# Fitting a helical minibinder to a BlaI/MecI/CopY family regulator

This site poses a mixed chemical problem: a binder must cover a helical surface rich in leucine and phenylalanine while accommodating the charged side chains around it. Burying nonpolar groups is generally favorable, whereas stripping water from a charge is costly unless a partner awaits it. The target was a BlaI/MecI/CopY family transcriptional regulator from Bacteroidota, and the binder had 73 residues.

Target sequence: MARPSNDKTTGTTPARSELEVLKILWKHGPSTVRFVHDTLNEGEKTVQYTSTLKLMQVMTEKGMLQRDETNMKHIYIPVLEEQKTMGLVLEKFLENMYNGSIGDLLVAFLKNTKSSKKEVKKLKELLDQLDQSE

Starting binder sequence: MTKEERKAFHEAAEEAAEPVNFAFKMLMEKAYRKMLRQMGKSPEKAQRYKDNYDFLDTLQKRNKAHFEAKMAQ

Predicted complex (target, then binder):
């Protein structure tokens, strides 16, 4: 057995552009490149079709998507599950910034959105109550 | 927080908008399950968890609206 590259699962989270594609597929279901491209361009953002095509082809090669070639227009299916993927993104963010504490993340976020000191205190009390064994 | 940590947090917060919303939803689900477990056992504890759920829901919706308004600019 050749020495395997073991990087496939090691904390790698989707890049921002890849996550945008995944969110479209999670919300709307398996879709064509054209649908994903049109959805990405509904806002003020302009993305070239060939860029979206290449991105989704690379994502398929990386195992993030599966391509169904049964029809003339290929359908892309998200292999990565939403809850698992978003959990990993959250976990990576927590490891880098907040020692893995969801509570500390949310407290810091409230402070940066100018929430009242009273609301911050109430959130902290709530977190303590949820951590208690029942 | 140092100035550098504060700057890094600010930049990461824009990329973390979805993880933050997901974190609120995770805590809301936990509060809801604890509420259900306490129904029939301790109405006072069940109400406390319901209040926690409602508070988290308020914060999550406010935070989501804040980020949507900011991204629309």
């Amino acid at each position: 057995m050749a020495r395997p590259s073991n990087d496939k699962t090691t904390g790698t989270t989707p890049a921002r552009s890849e996550l945008e594609v995944l969110k479209i597929l999670w919300k709307h279901g398996p879709s064509t490149v054209r649908f994903v491209h049109d959805t990405l361009n509904e806002g003020e953002k302009t993305v070239q079709y060939t860029s979206t095509l290449k991105l989704m082809q690379v994502m398929t090669e990386k195992g993030m998507l599966q391509r169904d070639e049964t029809n003339m227009k290929h359908i892309y299916i998200p292999v990565l599950e939403e809850q698992k993927t978003m959990g990993l993104v959250l976990e990576k963010f927590l490891e880098n910034m907040y020692n893995g504490s969801i509570g500390d993340l949310l407290v810091a976020f409230l402070k940066n959105t100018k929430s009242s000191k009273k609301e911050v205190k109430k959130l902290k009390e709530l977190l303590d109550q949820l951590d208690q064994s029942e | 927080m140092t100035k550098e940590e504060r700057k890094a947090f600010h930049e990461a917060a824009e990329e973390a908008a979805e993880p933050v919303n997901f974190a609120f939803k995770m805590l809301m689900e936990k509060a809801y399950r604890k509420m259900l477990r306490q129904m029939g056992k301790s109405p006072e504890k069940a109400q406390r968890y319901k209040d926690n759920y409602d508070f988290l829901d308020t914060l999550q919706k406010r935070n989501k609206a804040h980020f949507e308004a900011k991204m629309a600019q």

Every structure here was predicted, and every judgment of binding was computed from those models rather than measured.

At the start, the binder's first helix lay across target M86, L90, F93, L105 and L106, while its second met target F109, L110 and the stretch from E119 onward. Each round modified the reference, meaning the best design so far, initially the starting sequence.

## Round 1: E18D

The replacement E18D was expected to leave affinity about the same. In the binder's first helix, E18 had formed a salt bridge with target K23. Aspartate, a methylene shorter, held no steady contact, and binder K34 lost its hydrogen bond to the target's L130 backbone. These interactions seemed dispensable here, and the reference stood.

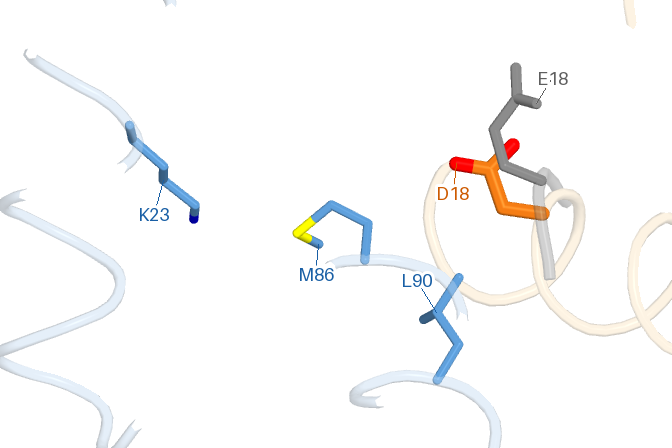
E18D is shown with the old side chain gray, the new one orange, and target K23, M86 and L90 blue. Dashes in these pictures mark polar contacts in a single prediction; the text counts only contacts that most of the models share.

## Round 2: F9M

F9M was predicted to neither stabilize nor destabilize the complex. The ring, early in the first helix, had rested against target M97 and F109, whereas the flexible methionine found no lasting partner. That nonpolar contact apparently contributed little. The reference kept F9.

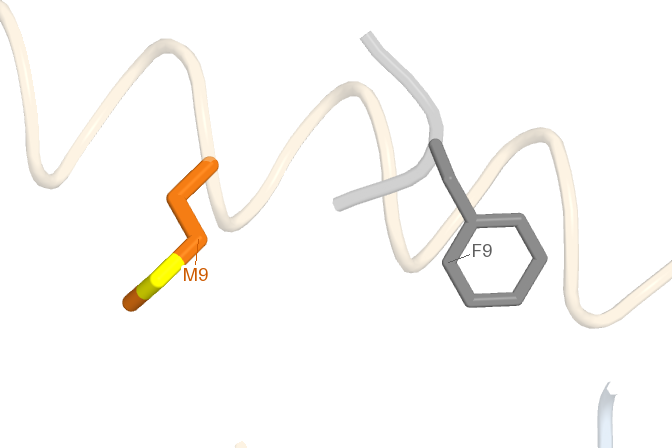
F9M is shown with the old binder laid onto the new pose and no target residue near enough to draw.

## Round 3: E18Y

E18Y performed on a par with the reference in silico and was not kept. Tyrosine gave up the salt bridge but lay against target L19 and K23, hydrogen bonding to E20 and K23. Binder K34 again lost its bond to the target's L130 backbone. A busier local interface brought no net benefit.

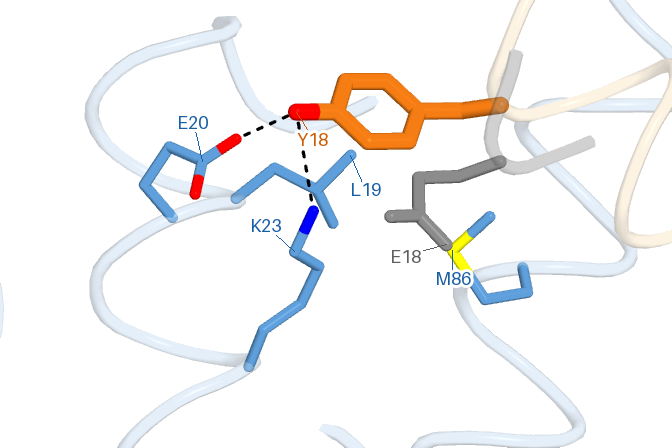
E18Y is shown beside target L19, E20, K23 and M86.

## Round 4: F22L and F67M

Together, F22L and F67M were expected to neither help nor hurt. In the first helix, leucine retained contact with target M86 and added L90; in the second, methionine lost the ring's contact with target F109. Binder L27 also reached target L106, and binder Q38 hydrogen bonded to target E134. Gains and losses may have cancelled, and neither replacement was kept.

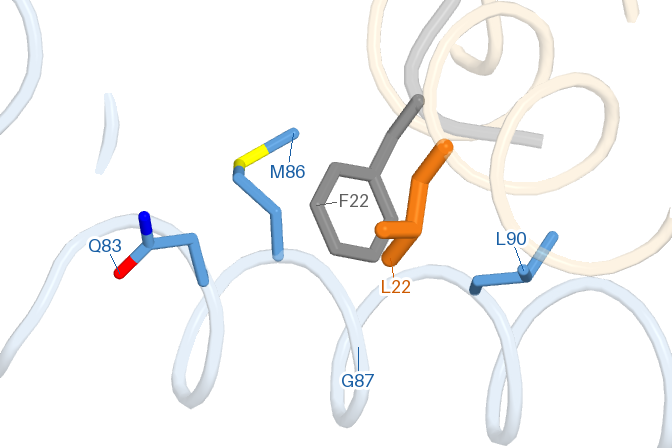
F22L is shown among target Q83, M86, G87 and L90.

## Round 5: E14N

With E14N, predicted affinity hardly moved. This first-helix glutamate had only grazed target R16, and neutral asparagine made no steady contact, so there was probably little to lose. Binder A23 gained contact with target I102, while binder K34 lost its bond to the target's L130 backbone. The reference was unchanged.

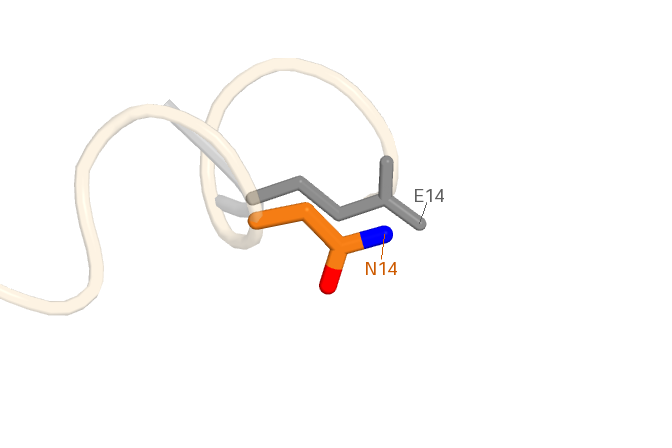
E14N is shown with no target residue close enough to draw.

## Round 6: A16Q and N52H

A16Q with N52H was predicted to destabilize the complex greatly, and both were dropped. Binder A16 had sat against target F93, while N52, in the second helix, had touched target L126 and hydrogen bonded to Q129. The variant could not be placed reliably. A larger polar residue may fit poorly against F93, or histidine may not substitute for the amide, but the effects could not be separated.

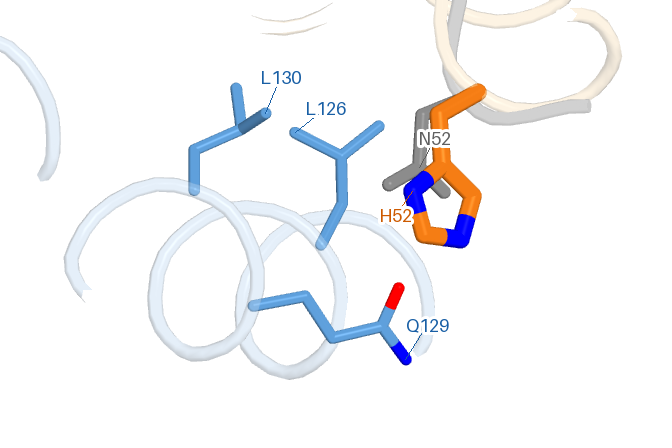
N52H is shown near target L126, Q129 and L130, with the variant laid onto the earlier design's pose.

## Round 7: P19A and F22T

The variant carrying P19A and F22T outperformed the reference in silico and took its place. In the first helix, position 19 shifted from target V89 and L90 to F93, and threonine at 22 touched L90 as well as M86. Binder E18 stopped resting on target K23 but kept the salt bridge, and binder K34 lost its bond to the target's L130 backbone.

Proline lacks the backbone NH needed for helical hydrogen bonding, so alanine may have regularized the helix, while a smaller residue at 22 may have let it settle closer. This round could not apportion the credit.

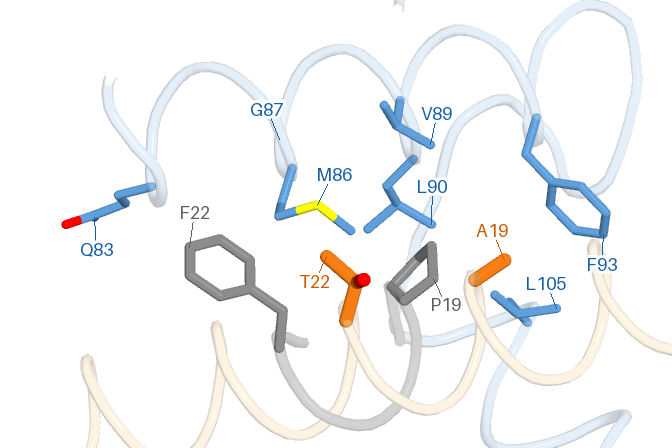
F22T and P19A are shown with target Q83, M86, G87, V89, L90, F93 and L105.

## Round 8: E18D

On this reference, E18D was expected to enhance affinity, and it was carried forward. Glutamate and aspartate both formed a salt bridge with target K23 and touched M86, so the contacts did not explain the gain. Perhaps the altered helix now suited a shorter acid. The same replacement had been neutral in round 1, showing how an effect can depend on neighboring residues.

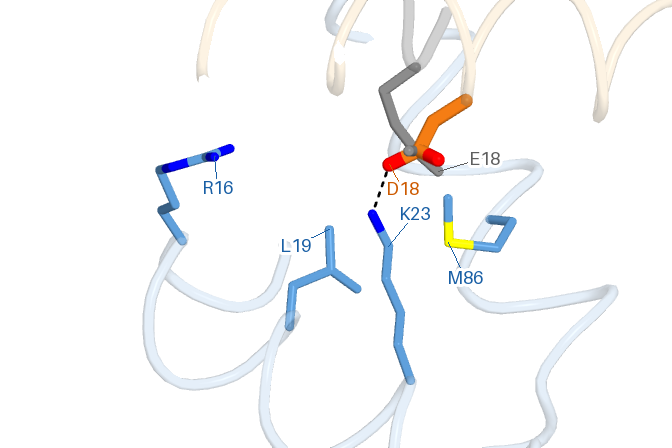
E18D is shown with target R16, L19, K23 and M86.

## Round 9: A23F

A23F was expected to give a far weaker binder and was rejected. The alanine methyl, on the first helix, had nestled against target I102 and L106; with phenylalanine, no dependable binding arrangement emerged. The ring probably had no room, however well its chemistry matched these nonpolar neighbors.

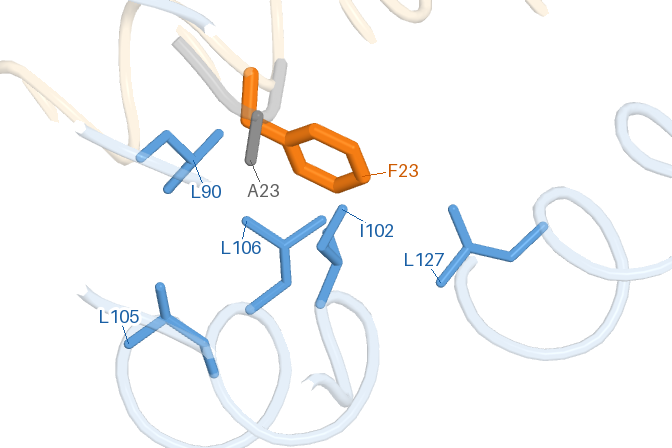
A23F is shown among target L90, I102, L105, L106 and L127.

## Round 10: E14D

E14D left the predicted stability of the complex essentially unchanged. Aspartate preserved the salt bridge that E14 now made with target R16 and avoided its close approach to the like-charged target E20. Any relief of repulsion was apparently minor, and E14 stayed.

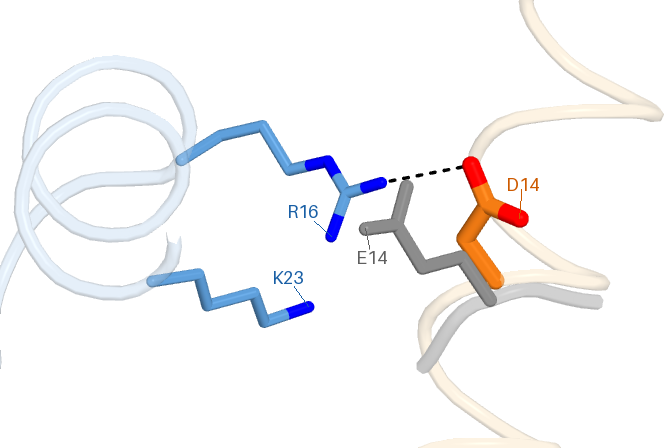
E14D is shown beside target R16 and K23.

## Round 11: K7I

K7I was predicted to stabilize the complex greatly and entered the reference. Lysine, near the start of the first helix, had lacked a steady target partner, and isoleucine only brushed target E44. However, binder E11 gained a salt bridge with target K45. So faint a direct contact hardly explained the large gain, which may have come indirectly from how this end of the helix sat.

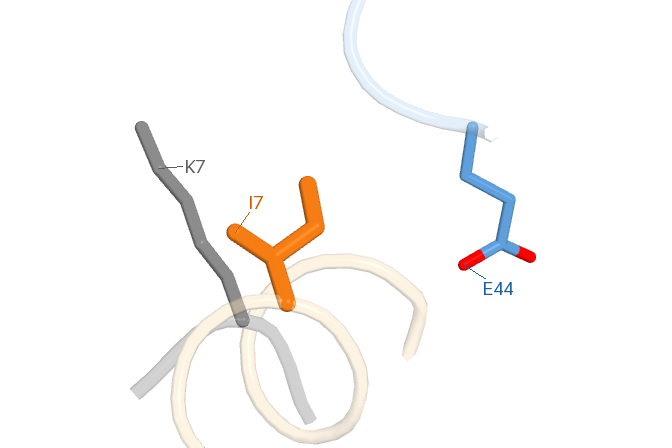
K7I is shown near target E44.

## Round 12: E15I

E15I was expected to yield an equally strong binder. Isoleucine maintained this first-helix position's contact with target F93 and added R16. Binder E11 lost its salt bridges to target R16 and K45, while binder E14 and D18 paired with R16 instead, and binder L27 met target L106. The rearrangement looked like an even trade and was not adopted.

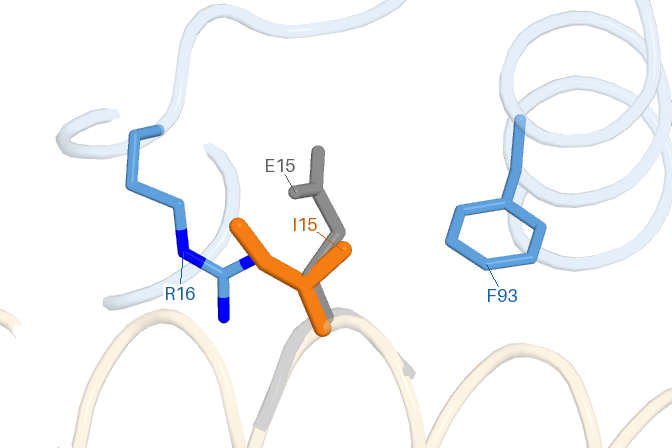
E15I is shown with target R16 and F93.

## Round 13: R37K

In silico, R37K roughly matched the reference. Late in the first helix, arginine had leaned on the target's terminal E134, whereas lysine hydrogen bonded to its backbone. Binder R48 lost contact with target Q129. Either positive side chain seemed acceptable beside this acidic tail, and R37 remained.

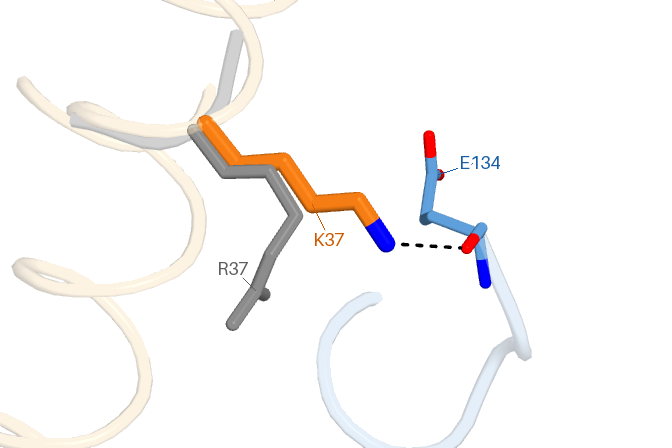
R37K is shown beside target E134.

## Round 14: T22V and L59F

Combining T22V and L59F was expected to reduce affinity, so neither was retained. Valine touched target M86 and L90 as threonine had. In the second helix, phenylalanine kept contact with target L110 and added E119, and binder L27 reached target L106. Losing the hydroxyl or pressing a ring against a charge might have been costly, but the contacts did not identify the cause.

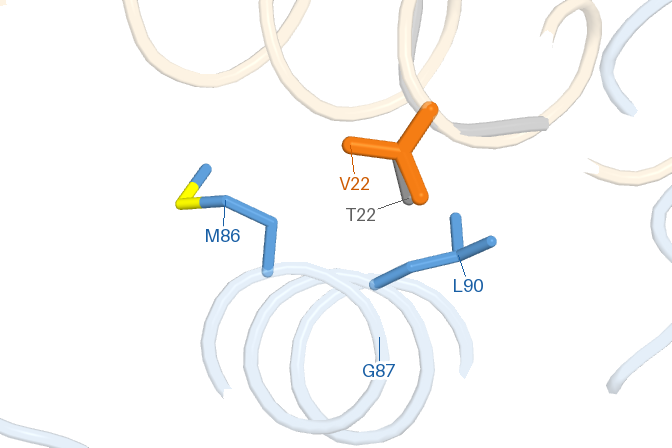
T22V is shown with target M86, G87 and L90.

## Round 15: T22F and R37K

T22F with R37K underperformed in silico by a wide margin and was set aside. Phenylalanine added target Q83 and G87 to M86 and L90, while lysine barely reached target E134. Binder A23 and K25 gained contacts with target L90 and Q83, respectively. Because R37K alone had been neutral, T22F was the likely cause: despite touching more of the target, the ring may have kept the helix from seating well.

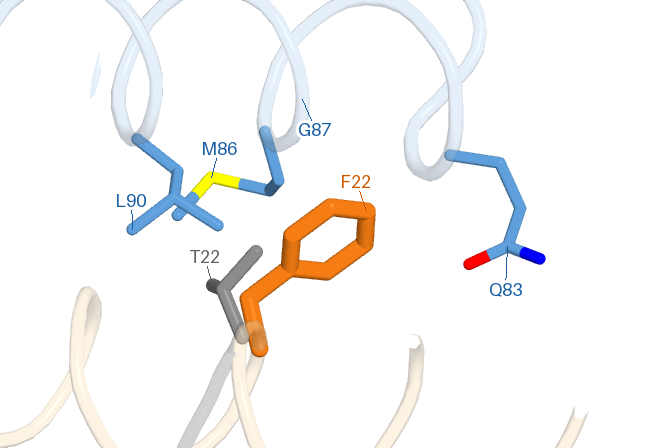
T22F is shown among target Q83, M86, G87 and L90.

## Round 16: F24L

F24L had little effect on expected affinity and was not kept. Leucine preserved this first-helix position's contact with target L106 but lost F109. Binder R62 met F109 instead, giving up its hydrogen bond to target S115. Binder A23 touched target I102, and binder K3 bonded to the target's E44 backbone. These adjustments may have compensated for the missing ring.

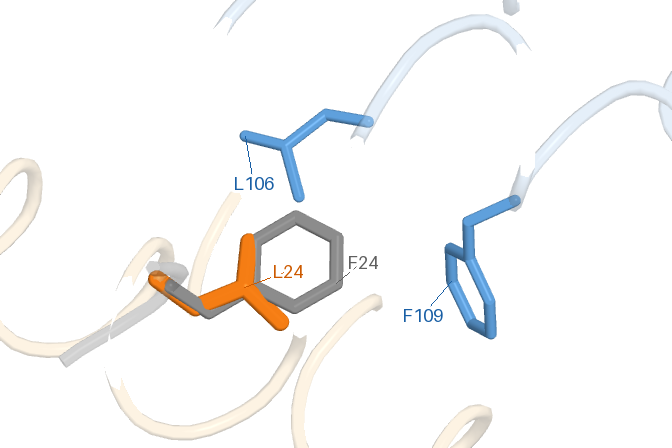
F24L is shown beside target L106 and F109.

## Round 17: V20I

The complex was predicted to be about as stable with V20I. Both branched side chains lay against target L105 and F109, suggesting room for an extra carbon but no reward for it. Binder Q38 gained a hydrogen bond to target E134, and binder R48 left target Q129. The reference retained V20.

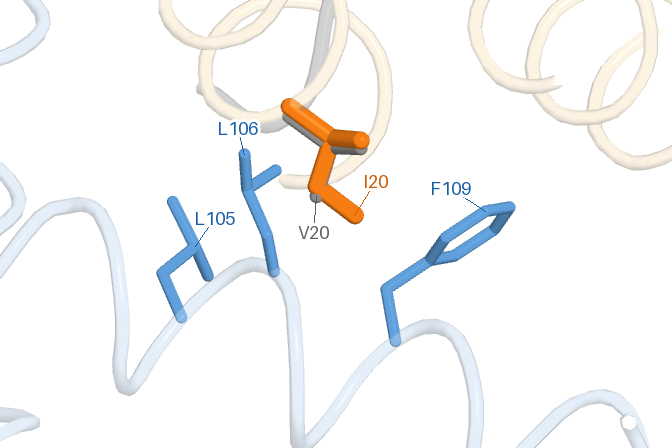
V20I is shown with target L105, L106 and F109.

## Round 18: R37H and F55Q

R37H and F55Q together were expected to hurt severely and were discarded. In the second helix, F55 had spanned target E119, K122 and L123, whereas glutamine touched only L126. Histidine scarcely reached target E134, and binder R48 lost target Q129. Losing aromatic cover over L123 and the carbon chains of its charged neighbors was a plausible cause, although neither replacement was tested alone.

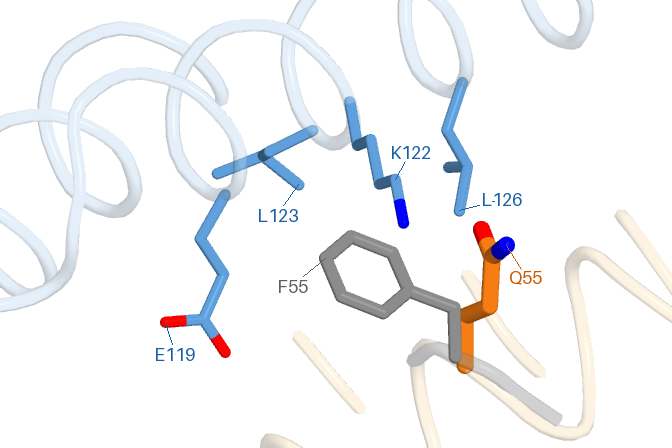
F55Q is shown with target E119, K122, L123 and L126.

## The resulting design

The best design was the reference from round 11, carrying K7I, E18D, P19A and F22T. It far outperformed the start in silico, and its interface was predicted with confidence.

Final binder sequence: MTKEERIAFHEAAEEAADAVNTAFKMLMEKAYRKMLRQMGKSPEKAQRYKDNYDFLDTLQKRNKAHFEAKMAQ

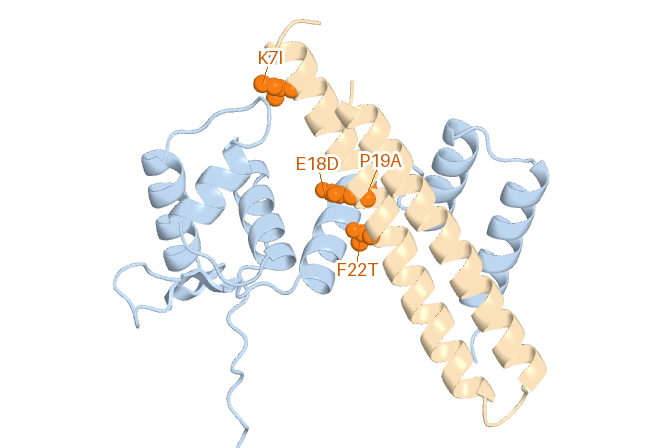
The whole final complex is shown with the target pale blue, the binder pale orange, and side chains that differ from the start as orange spheres.

## What this target wants from a binder

The predictions favored a nonpolar face with carefully limited bulk. On the binder's first helix, they preferred small residues at 19, 22 and 23: alanine against target F93, threonine against M86 and L90, and alanine against L106. Binder positions 20 and 24 covered target L105, L106 and F109 and tolerated modest hydrophobic exchanges. On the second helix, N52, F55, L56 and L59 covered target L110, L123 and L126, with the N52 amide bonding to target Q129.

Around that face, the models favored acids at binder 11 and 18, facing target R16, K45 and K23, with aspartate preferred at 18 once A19 and T22 were present. Isoleucine was strongly preferred to lysine at binder 7.

The predictions argued against phenylalanine at binder 22 or 23, and against the pairs A16Q with N52H, T22V with L59F, and R37H with F55Q, whose individual effects remained unresolved. Throughout, fit appeared to matter more than added contact.